# Fitting a nanobody to a helix and a strand edge

A helix lying beside an exposed strand edge poses a mixed chemical problem. The strand offers backbone hydrogen bonds, which demand precise alignment, while the helix presents charged and oily side chains close together. A binder has to cover the oily ones without leaving a buried charge unpaired. Here the site belongs to a Roadblock/LAMTOR2 domain-containing protein from Burkholderiales, and the binder is a nanobody.

Target sequence: MDELMQRLIDECRMQDAVAMATLDNGMHVFAYPLPDQRTLLALGVGPDAALTAVELLERRAADLRDAADWLPSMFNDGSLYLLRRLKAEEEEGGEALAMQLELAMELLN

Starting nanobody: EVQLVESGGGVVQPGRSLRLSCAASGFTISDYRMHWVRQAPGKGLEWIGNIKDALIIIYNPSLKSLVTISRDDSTNTLYLQMNSLRAEDTAIYYCARTRGRTSPGDLAYWGKGTLVTVSS

Predicted structure:
């Protein structure tokens, strides 16, 4: 997990391009390049997942103190994503990023 | 001999989807970073994206929402899935391979391309 995510962020930064991976649990993760060598991370589930937009919003609201920086989004095909502008320590991967991914995955599970 | 043969192009209506294939021979596709590039009539080359390995796929930010790149190692084939096609997606689509196994963008081998025409 940490090695894959670090590679994803590195590819995004090095190529100034969107990097995508599919996780072992079937969730999709995207790294989008932002100005100032920052990264927007998007973690999501496909349109045929059982999770509804309402359920995601309710779960986020129930844990808003920790989840506020994961912004919900729905793509045109109905897939649901949580978006996060990575903080500086998260750009380097490691425990800070892993904690945030675990939170986002719990909301999307 | 390294060969790349694109297929799957044709005339398609706006809003429809199309999947392009790139059959590779003379090398193992999983050993190299493989690219898709397109050229619209009267325009320069526009890079679409590449696949580095089975886990990570890289996209041009302006095209990411429109395309999906995948690879089937058992058939040595690269794919480009295009959705919600628009007239501006009319172009010749090329697959390309890097010169070396670790080269990120030195595109030494190209197919002849396959024409996609999106006609209203």
């Amino acid at each position: 997990m940490d090695e894959l995510m670090q590679r994803l962020i590195d590819e995004c930064r090095m190529q100034d391009a969107v990097a995508m991976a599919t996780l072992d649990n079937g969730m999709h993760v995207f790294a989008y390049p932002l100005p100032d060598q920052r990264t927007l991370l998007a973690l999501g589930v496909g349109p045929d997942a059982a999770l509804t937009a309402v359920e995601l919003l309710e779960r986020r609201a129930a844990d808003l103190r920790d989840a506020a920086d994961w912004l919900p989004s729905m793509f045109n095909d109905g897939s649901l994503y949580l978006l996060r502008r990575l903080k500086a320590e998260e750009e380097e991967g490691g425990e800070a990023l892993a904690m945030q991914l675990e939170l986002a995955m719990e909301l999307l599970n | 001999e390294v060969q790349l043969v694109e297929s799957g192009g044709g005339v398609v209506q706006p809003g429809r989807s199309l999947r392009l294939s790139c059959a590779a021979s003379g090398f193992t596709i999983s050993d190299y970073r493989m690219h898709w590039v397109r050229q619209a009539p009267g325009k320069g080359l526009e890079w679409i994206g590449n696949i580095k390995d089975a886990l990570i796929i890289i996209y041009n930010p302006s095209l990411k929402s429109l395309v999906t790149i995948s690879r089937d190692d058992s058939t040595n084939t690269l794919y480009l899935q295009m959705n919600s096609l628009r007239a501006e997606d009319t172009a010749i689509y090329y697959c390309a391979r890097t010169r070396g196994r670790t080269s990120p963008g030195d595109l030494a081998y190209w197919g002849k391309g396959t024409l996609v025409t999106v006609s209203s």

Every structure and outcome below is a computed prediction, and none comes from an assay. Residues are numbered sequentially along each chain, without an antibody numbering scheme.

In the starting model, the nanobody's second binding loop, CDR2, runs along the target's strand and reaches across to its helix. Each mutant in this ranked series is made from the running best and compared with it, beginning with the starting nanobody.

1. D53Q with I56M is predicted to weaken binding greatly. In the running best, D53 forms a salt bridge with target R7, and I56 rests against target L4, R7 and L8. The mutant has no reliable bound pose. Losing the charge or replacing a branched side chain with a flexible one could be responsible, and neither change is kept.

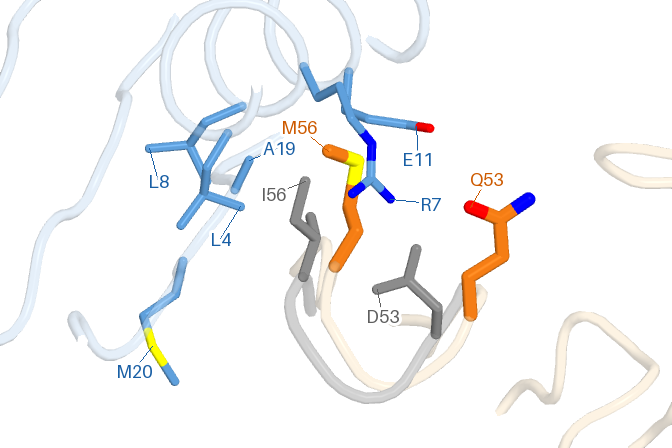
D53Q and I56M laid onto the earlier pose, with old side chains in gray, new ones in orange, and target L4, R7, L8, E11, A19 and M20 in blue. Only one of the repeated predictions is pictured each time, with dashes for its possible hydrogen bonds; the text goes by what most predictions agree on, which may be fewer bonds.

2. With D53P, the modelled interaction gets much weaker. Proline cannot replace the salt bridge to target R7, and its ring may also distort CDR2. The nanobody can no longer be placed with confidence, so D53 stays.

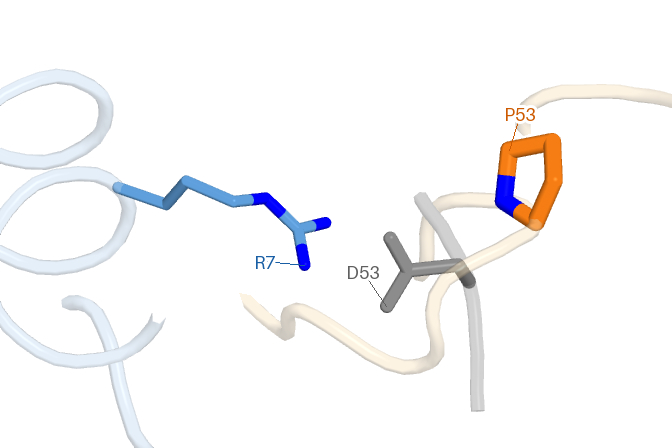
D53P laid onto the earlier pose beside target R7.

3. The predicted effect of P104Y is positive. Proline at this CDR3 position makes no steady contact, whereas tyrosine lies against target M14 and Q15 at the end of the helix. The larger ring probably covers surface that proline cannot reach. This mutant becomes the running best.

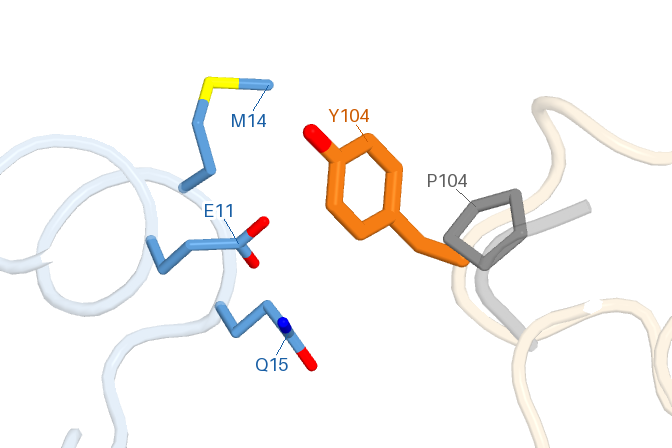
P104Y with target E11, M14 and Q15.

4. R33Q is predicted to weaken binding. R33, in CDR1, forms a salt bridge with target E11, while the neutral glutamine only grazes target Q15. Target E11 also loses its contact with binder I58 and gains a hydrogen bond from binder Y104. That bond apparently does not make up for the lost charge pair, and R33 stays.

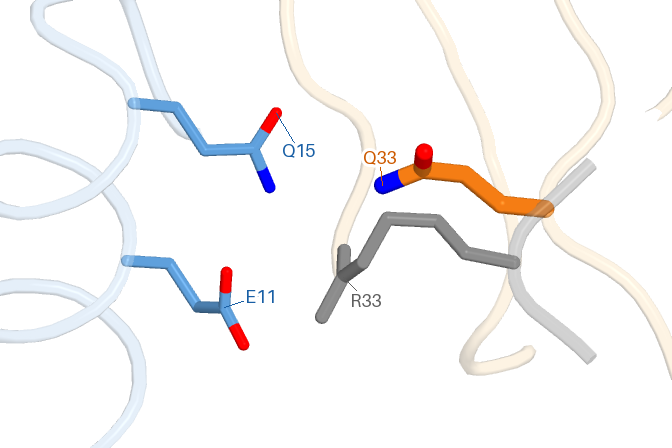
R33Q with target E11 and Q15.

5. Combining I57Y with Y104F makes the modelled interaction weaker. Position 57 keeps its backbone hydrogen bond to target M20, and phenylalanine still touches target M14 and Q15, so the contacts do not explain the decline. Both changes are dropped.

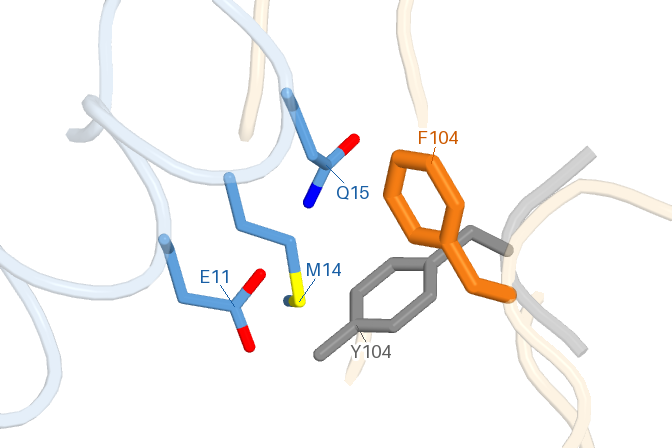
Y104F with target E11, M14 and Q15.

6. I58Y has a strongly negative predicted effect. I58 sits between helix and strand, against target E11, Q15 and A19, and tyrosine leaves no dependable pose. The space seems too tight for an aromatic ring, and isoleucine remains.

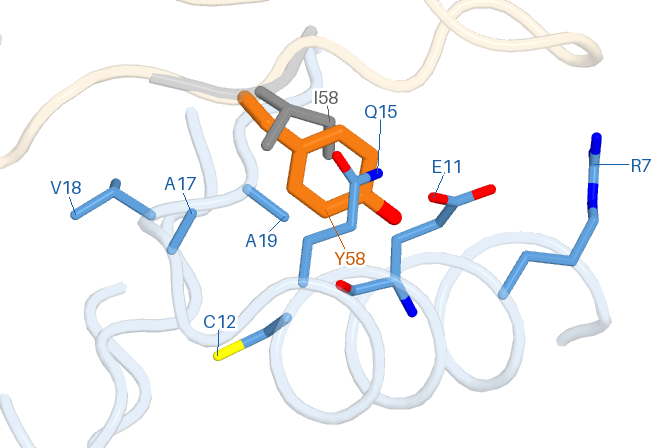
I58Y laid onto the earlier pose, among target residues including E11, Q15 and A19.

7. I56V with I57S leaves predicted binding about the same. In the running best, I56 touches target L4, R7, L8 and E11, while the shorter valine reaches only L8. Serine preserves the backbone bond to target M20. Smaller side chains appear tolerable here, although one change could be offsetting the other. The running best is unchanged.

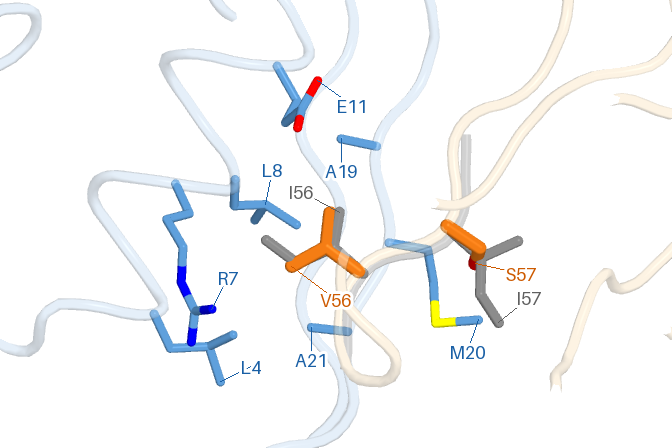
I56V and I57S with target residues including L4, R7, L8, E11 and M20.

8. With R33D, the modelled interaction gets weaker. The salt bridge to target E11 disappears, and aspartate finds no steady partner. Binder N50 also loses its hydrogen bond to target Q15, though binder P61 gains contact with target P33. As with glutamine, the missing positive charge is a likely cause, and the change is not kept.

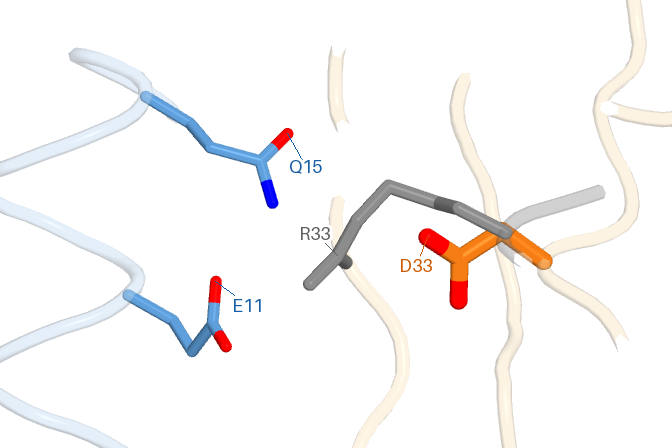
R33D with target E11 and Q15.

9. N50T and I58W together are predicted to weaken binding sharply. N50 normally hydrogen bonds to target Q15, which binder I58 also touches. No trustworthy pose remains, and both changes are dropped. Crowding by tryptophan would fit the tyrosine result, but N50T may contribute too.

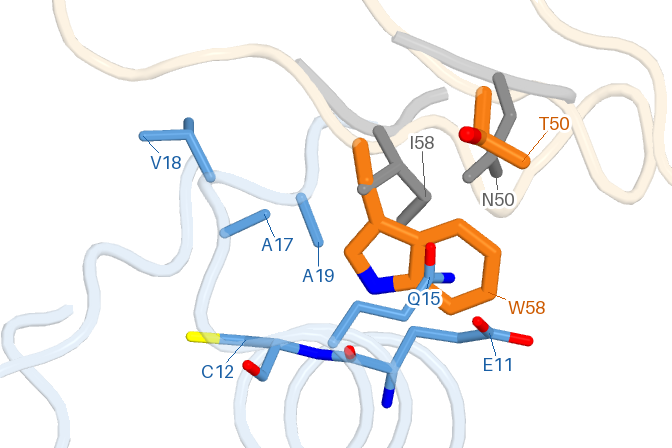
N50T and I58W laid onto the earlier pose, near target E11, Q15 and A19.

10. For L55G with I57T, the predicted effect is strongly negative. Glycine removes the side chain that covers target L4. Threonine could in principle keep the backbone bond to target M20, but the pose is too uncertain to tell. The pair is not carried forward.

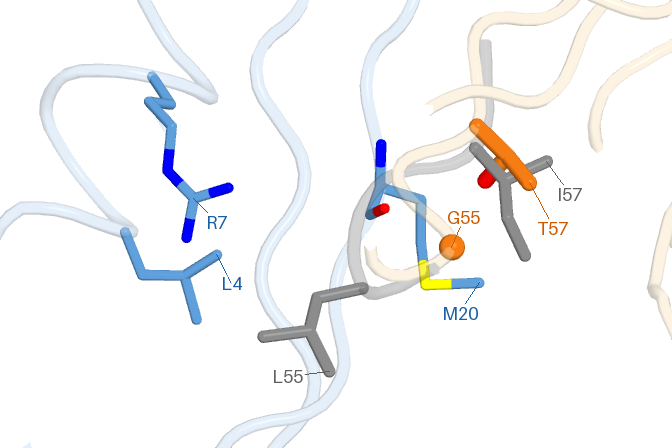
L55G and I57T laid onto the earlier pose, with target L4, R7 and M20.

11. I56F with Y59H makes the modelled interaction far weaker. I56 fits against the target helix, while Y59 bonds through its backbone to target V18 and touches target M20. Phenylalanine may be too bulky, or histidine may support the strand pairing poorly. The mutant has no reliable pose to distinguish these explanations and is set aside.

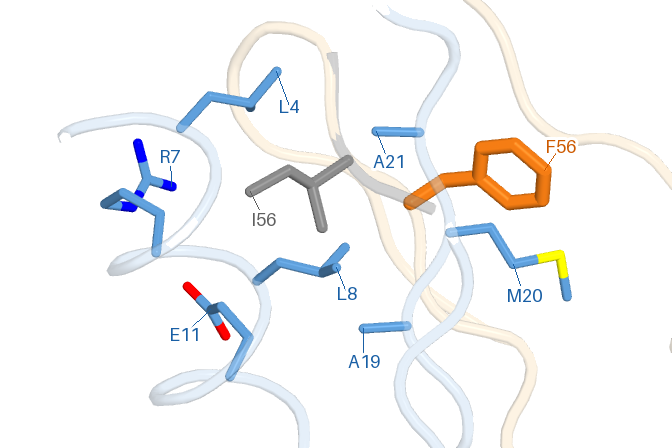
I56F with target residues including L4, R7, L8 and E11.

12. I56K with I57Y is predicted to weaken binding severely. Lysine puts a positive charge where isoleucine meets the target's oily L4 and L8 and its positive R7, a plausible mismatch. Y57 kept its backbone bond in mutant 5, whereas this mutant cannot be placed confidently, so suspicion falls mainly on lysine. Neither change stays.

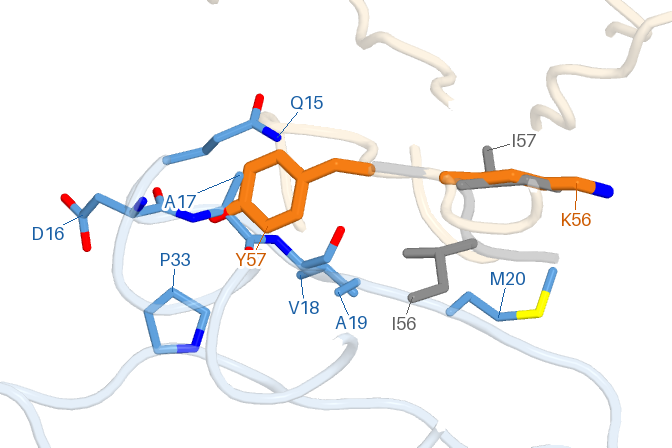
I56K and I57Y laid onto the earlier pose, with target residues including V18, A19 and M20.

13. With D53E and I57T, the modelled interaction gets stronger. Glutamate keeps the salt bridge to target R7, and threonine keeps the backbone bond to target M20. In the binder's framework, P61 loses contact with target V18, and K64 with target V18 and F30. A longer acid may reach the arginine more comfortably, but neither change can be credited alone. Both enter the running best.

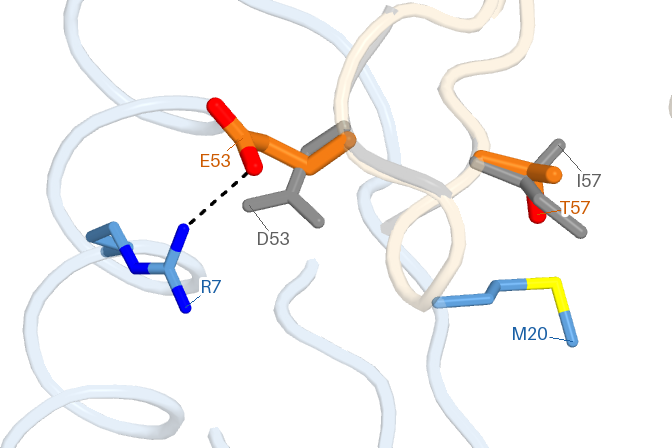
D53E and I57T with target R7 and M20.

14. T57I with T98S has a large negative predicted effect. T57 bonds to the backbone of target M20, T98 in CDR3 has no steady target contact, and the mutant yields no convincing pose. Because earlier designs accommodate I57, T98 may help shape its loop, though the contacts cannot establish this. Both threonines stay.

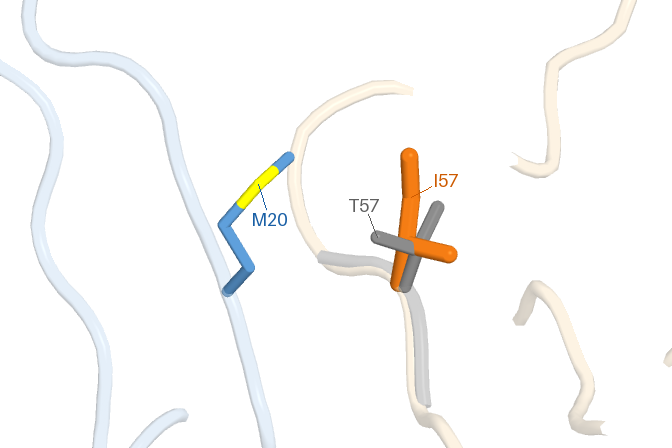
T57I beside target M20.

15. I29F with T57S is predicted to strengthen binding. Position 29, in CDR1, has no steady target contact before or after, and serine makes the same backbone bond to target M20 as threonine. The contacts leave the gain unexplained, although phenylalanine might improve packing within the nanobody. This mutant becomes the running best.

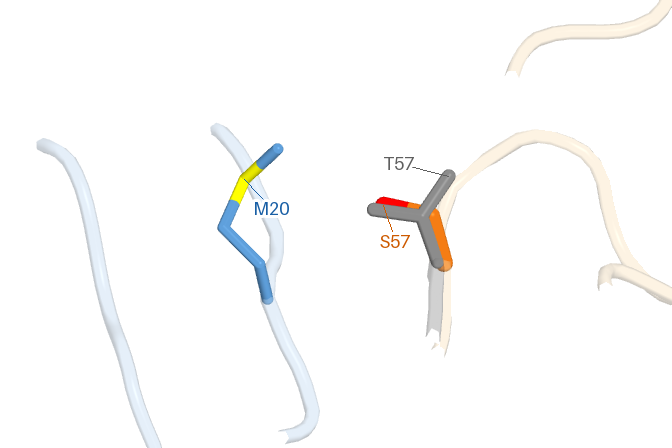
T57S beside target M20.

16. R33K with I58N makes the modelled interaction much weaker. Lysine keeps the charge that pairs with target E11 but has less reach than arginine. Asparagine brings a polar amide to the spot where isoleucine nestles against target E11, Q15 and A19. Either could explain the lack of a dependable pose, and neither is kept.

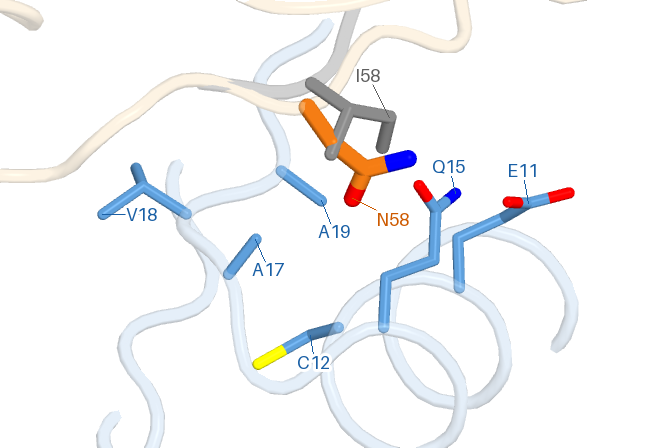
I58N laid onto the earlier pose, near target E11, Q15 and A19.

17. L55G on its own is predicted to weaken binding greatly. Without the leucine that covers target L4, the nanobody has no reliable placement. Lost hydrophobic contact and a floppier loop are both plausible causes, and this change could also account for mutant 10. L55 stays.

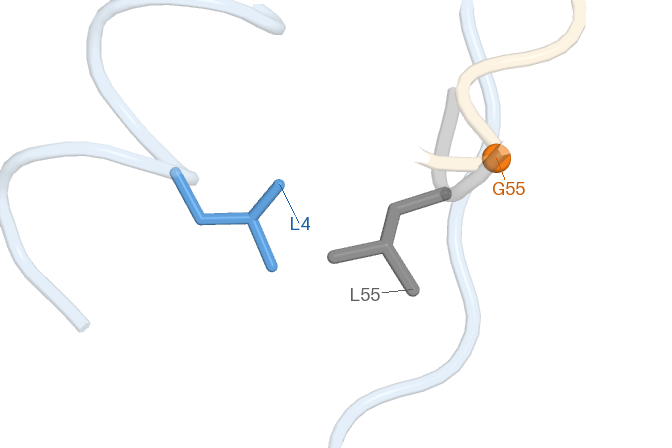
L55G beside target L4.

18. The predicted effect of R33V with I58L is strongly negative. Valine loses the salt bridge to target E11 and makes no steady contact, and binder E53 no longer packs against target R7. Leucine still touches target E11, Q15 and A19, and adds A17. The lost charge probably matters, but the drop exceeds those for R33Q and R33D, so leucine's shape may also cost something. Both changes are dropped.

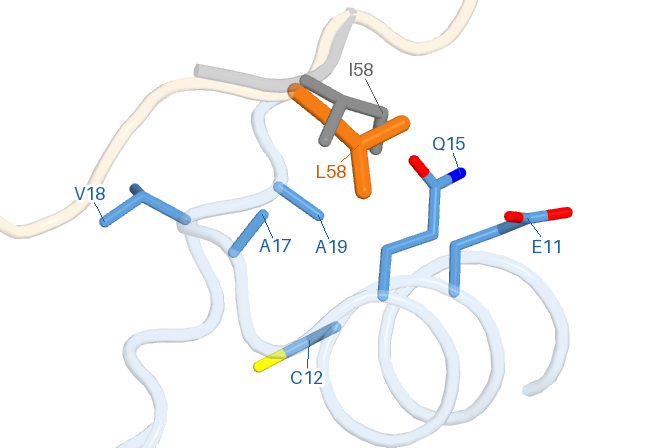
I58L with target residues including E11, Q15, A17 and A19.

19. With Y59N and Y104N, the modelled interaction gets far weaker. N59 keeps the backbone bond to target V18 and touches target M20, but N104 loses the ring's contacts with target M14 and Q15. That loss fits mutant 3, though a cost at position 59 cannot be excluded. Both tyrosines stay.

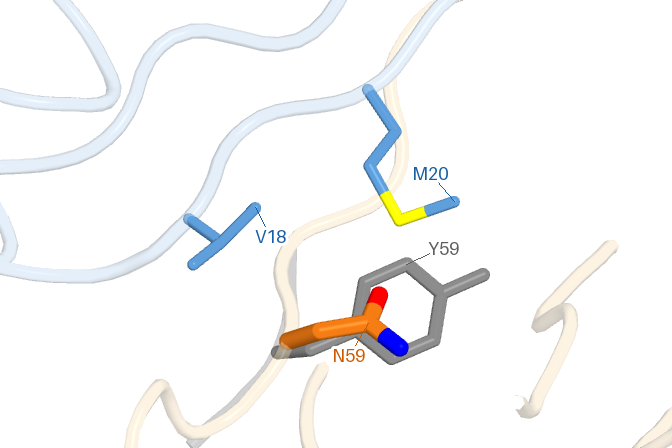
Y59N with target V18 and M20.

The best design overall is mutant 15, which carries I29F, D53E, I57S and P104Y relative to the start. Its predicted binding is much stronger than the starting nanobody's, and its interface is modelled with moderate confidence.

Final nanobody: EVQLVESGGGVVQPGRSLRLSCAASGFTFSDYRMHWVRQAPGKGLEWIGNIKEALISIYNPSLKSLVTISRDDSTNTLYLQMNSLRAEDTAIYYCARTRGRTSYGDLAYWGKGTLVTVSS

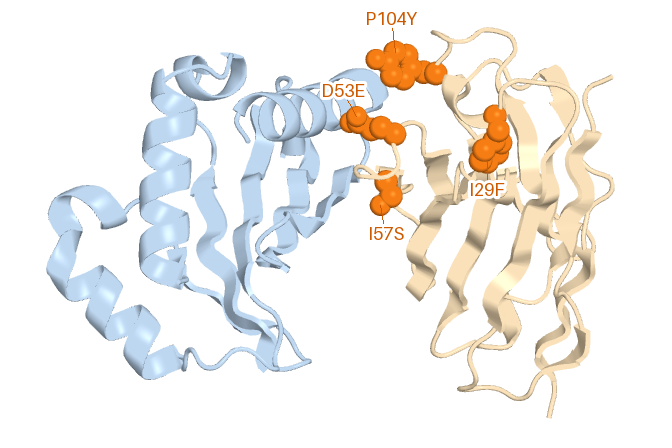
The final complex, with the target in pale blue, the nanobody in pale orange and the side chains that differ from the start as orange spheres.

Against this target, the predictions favor a binder that pairs with the strand edge and matches the helix's charges. Binder positions 57 and 59 supply backbone bonds to target M20 and V18. Small, polar serine or threonine suits 57, while tyrosine is the best-supported choice at 59. On the helix, the models favor arginine at binder position 33 for target E11 and an acid at 53 for target R7, with binder N50 retained to hydrogen bond to target Q15.

Around these polar contacts, the predictions favor closely fitted side chains on the binder: leucine at 55 over target L4, a branched hydrophobic residue at 56, isoleucine at 58 between helix and strand, and tyrosine at 104 against target M14 and Q15. The clearest things to avoid are losing the positive charge at 33, proline at 53, glycine at 55 and a large ring at 58. Bulk or charge at 56 also looks unfavorable, though that evidence comes only from paired changes.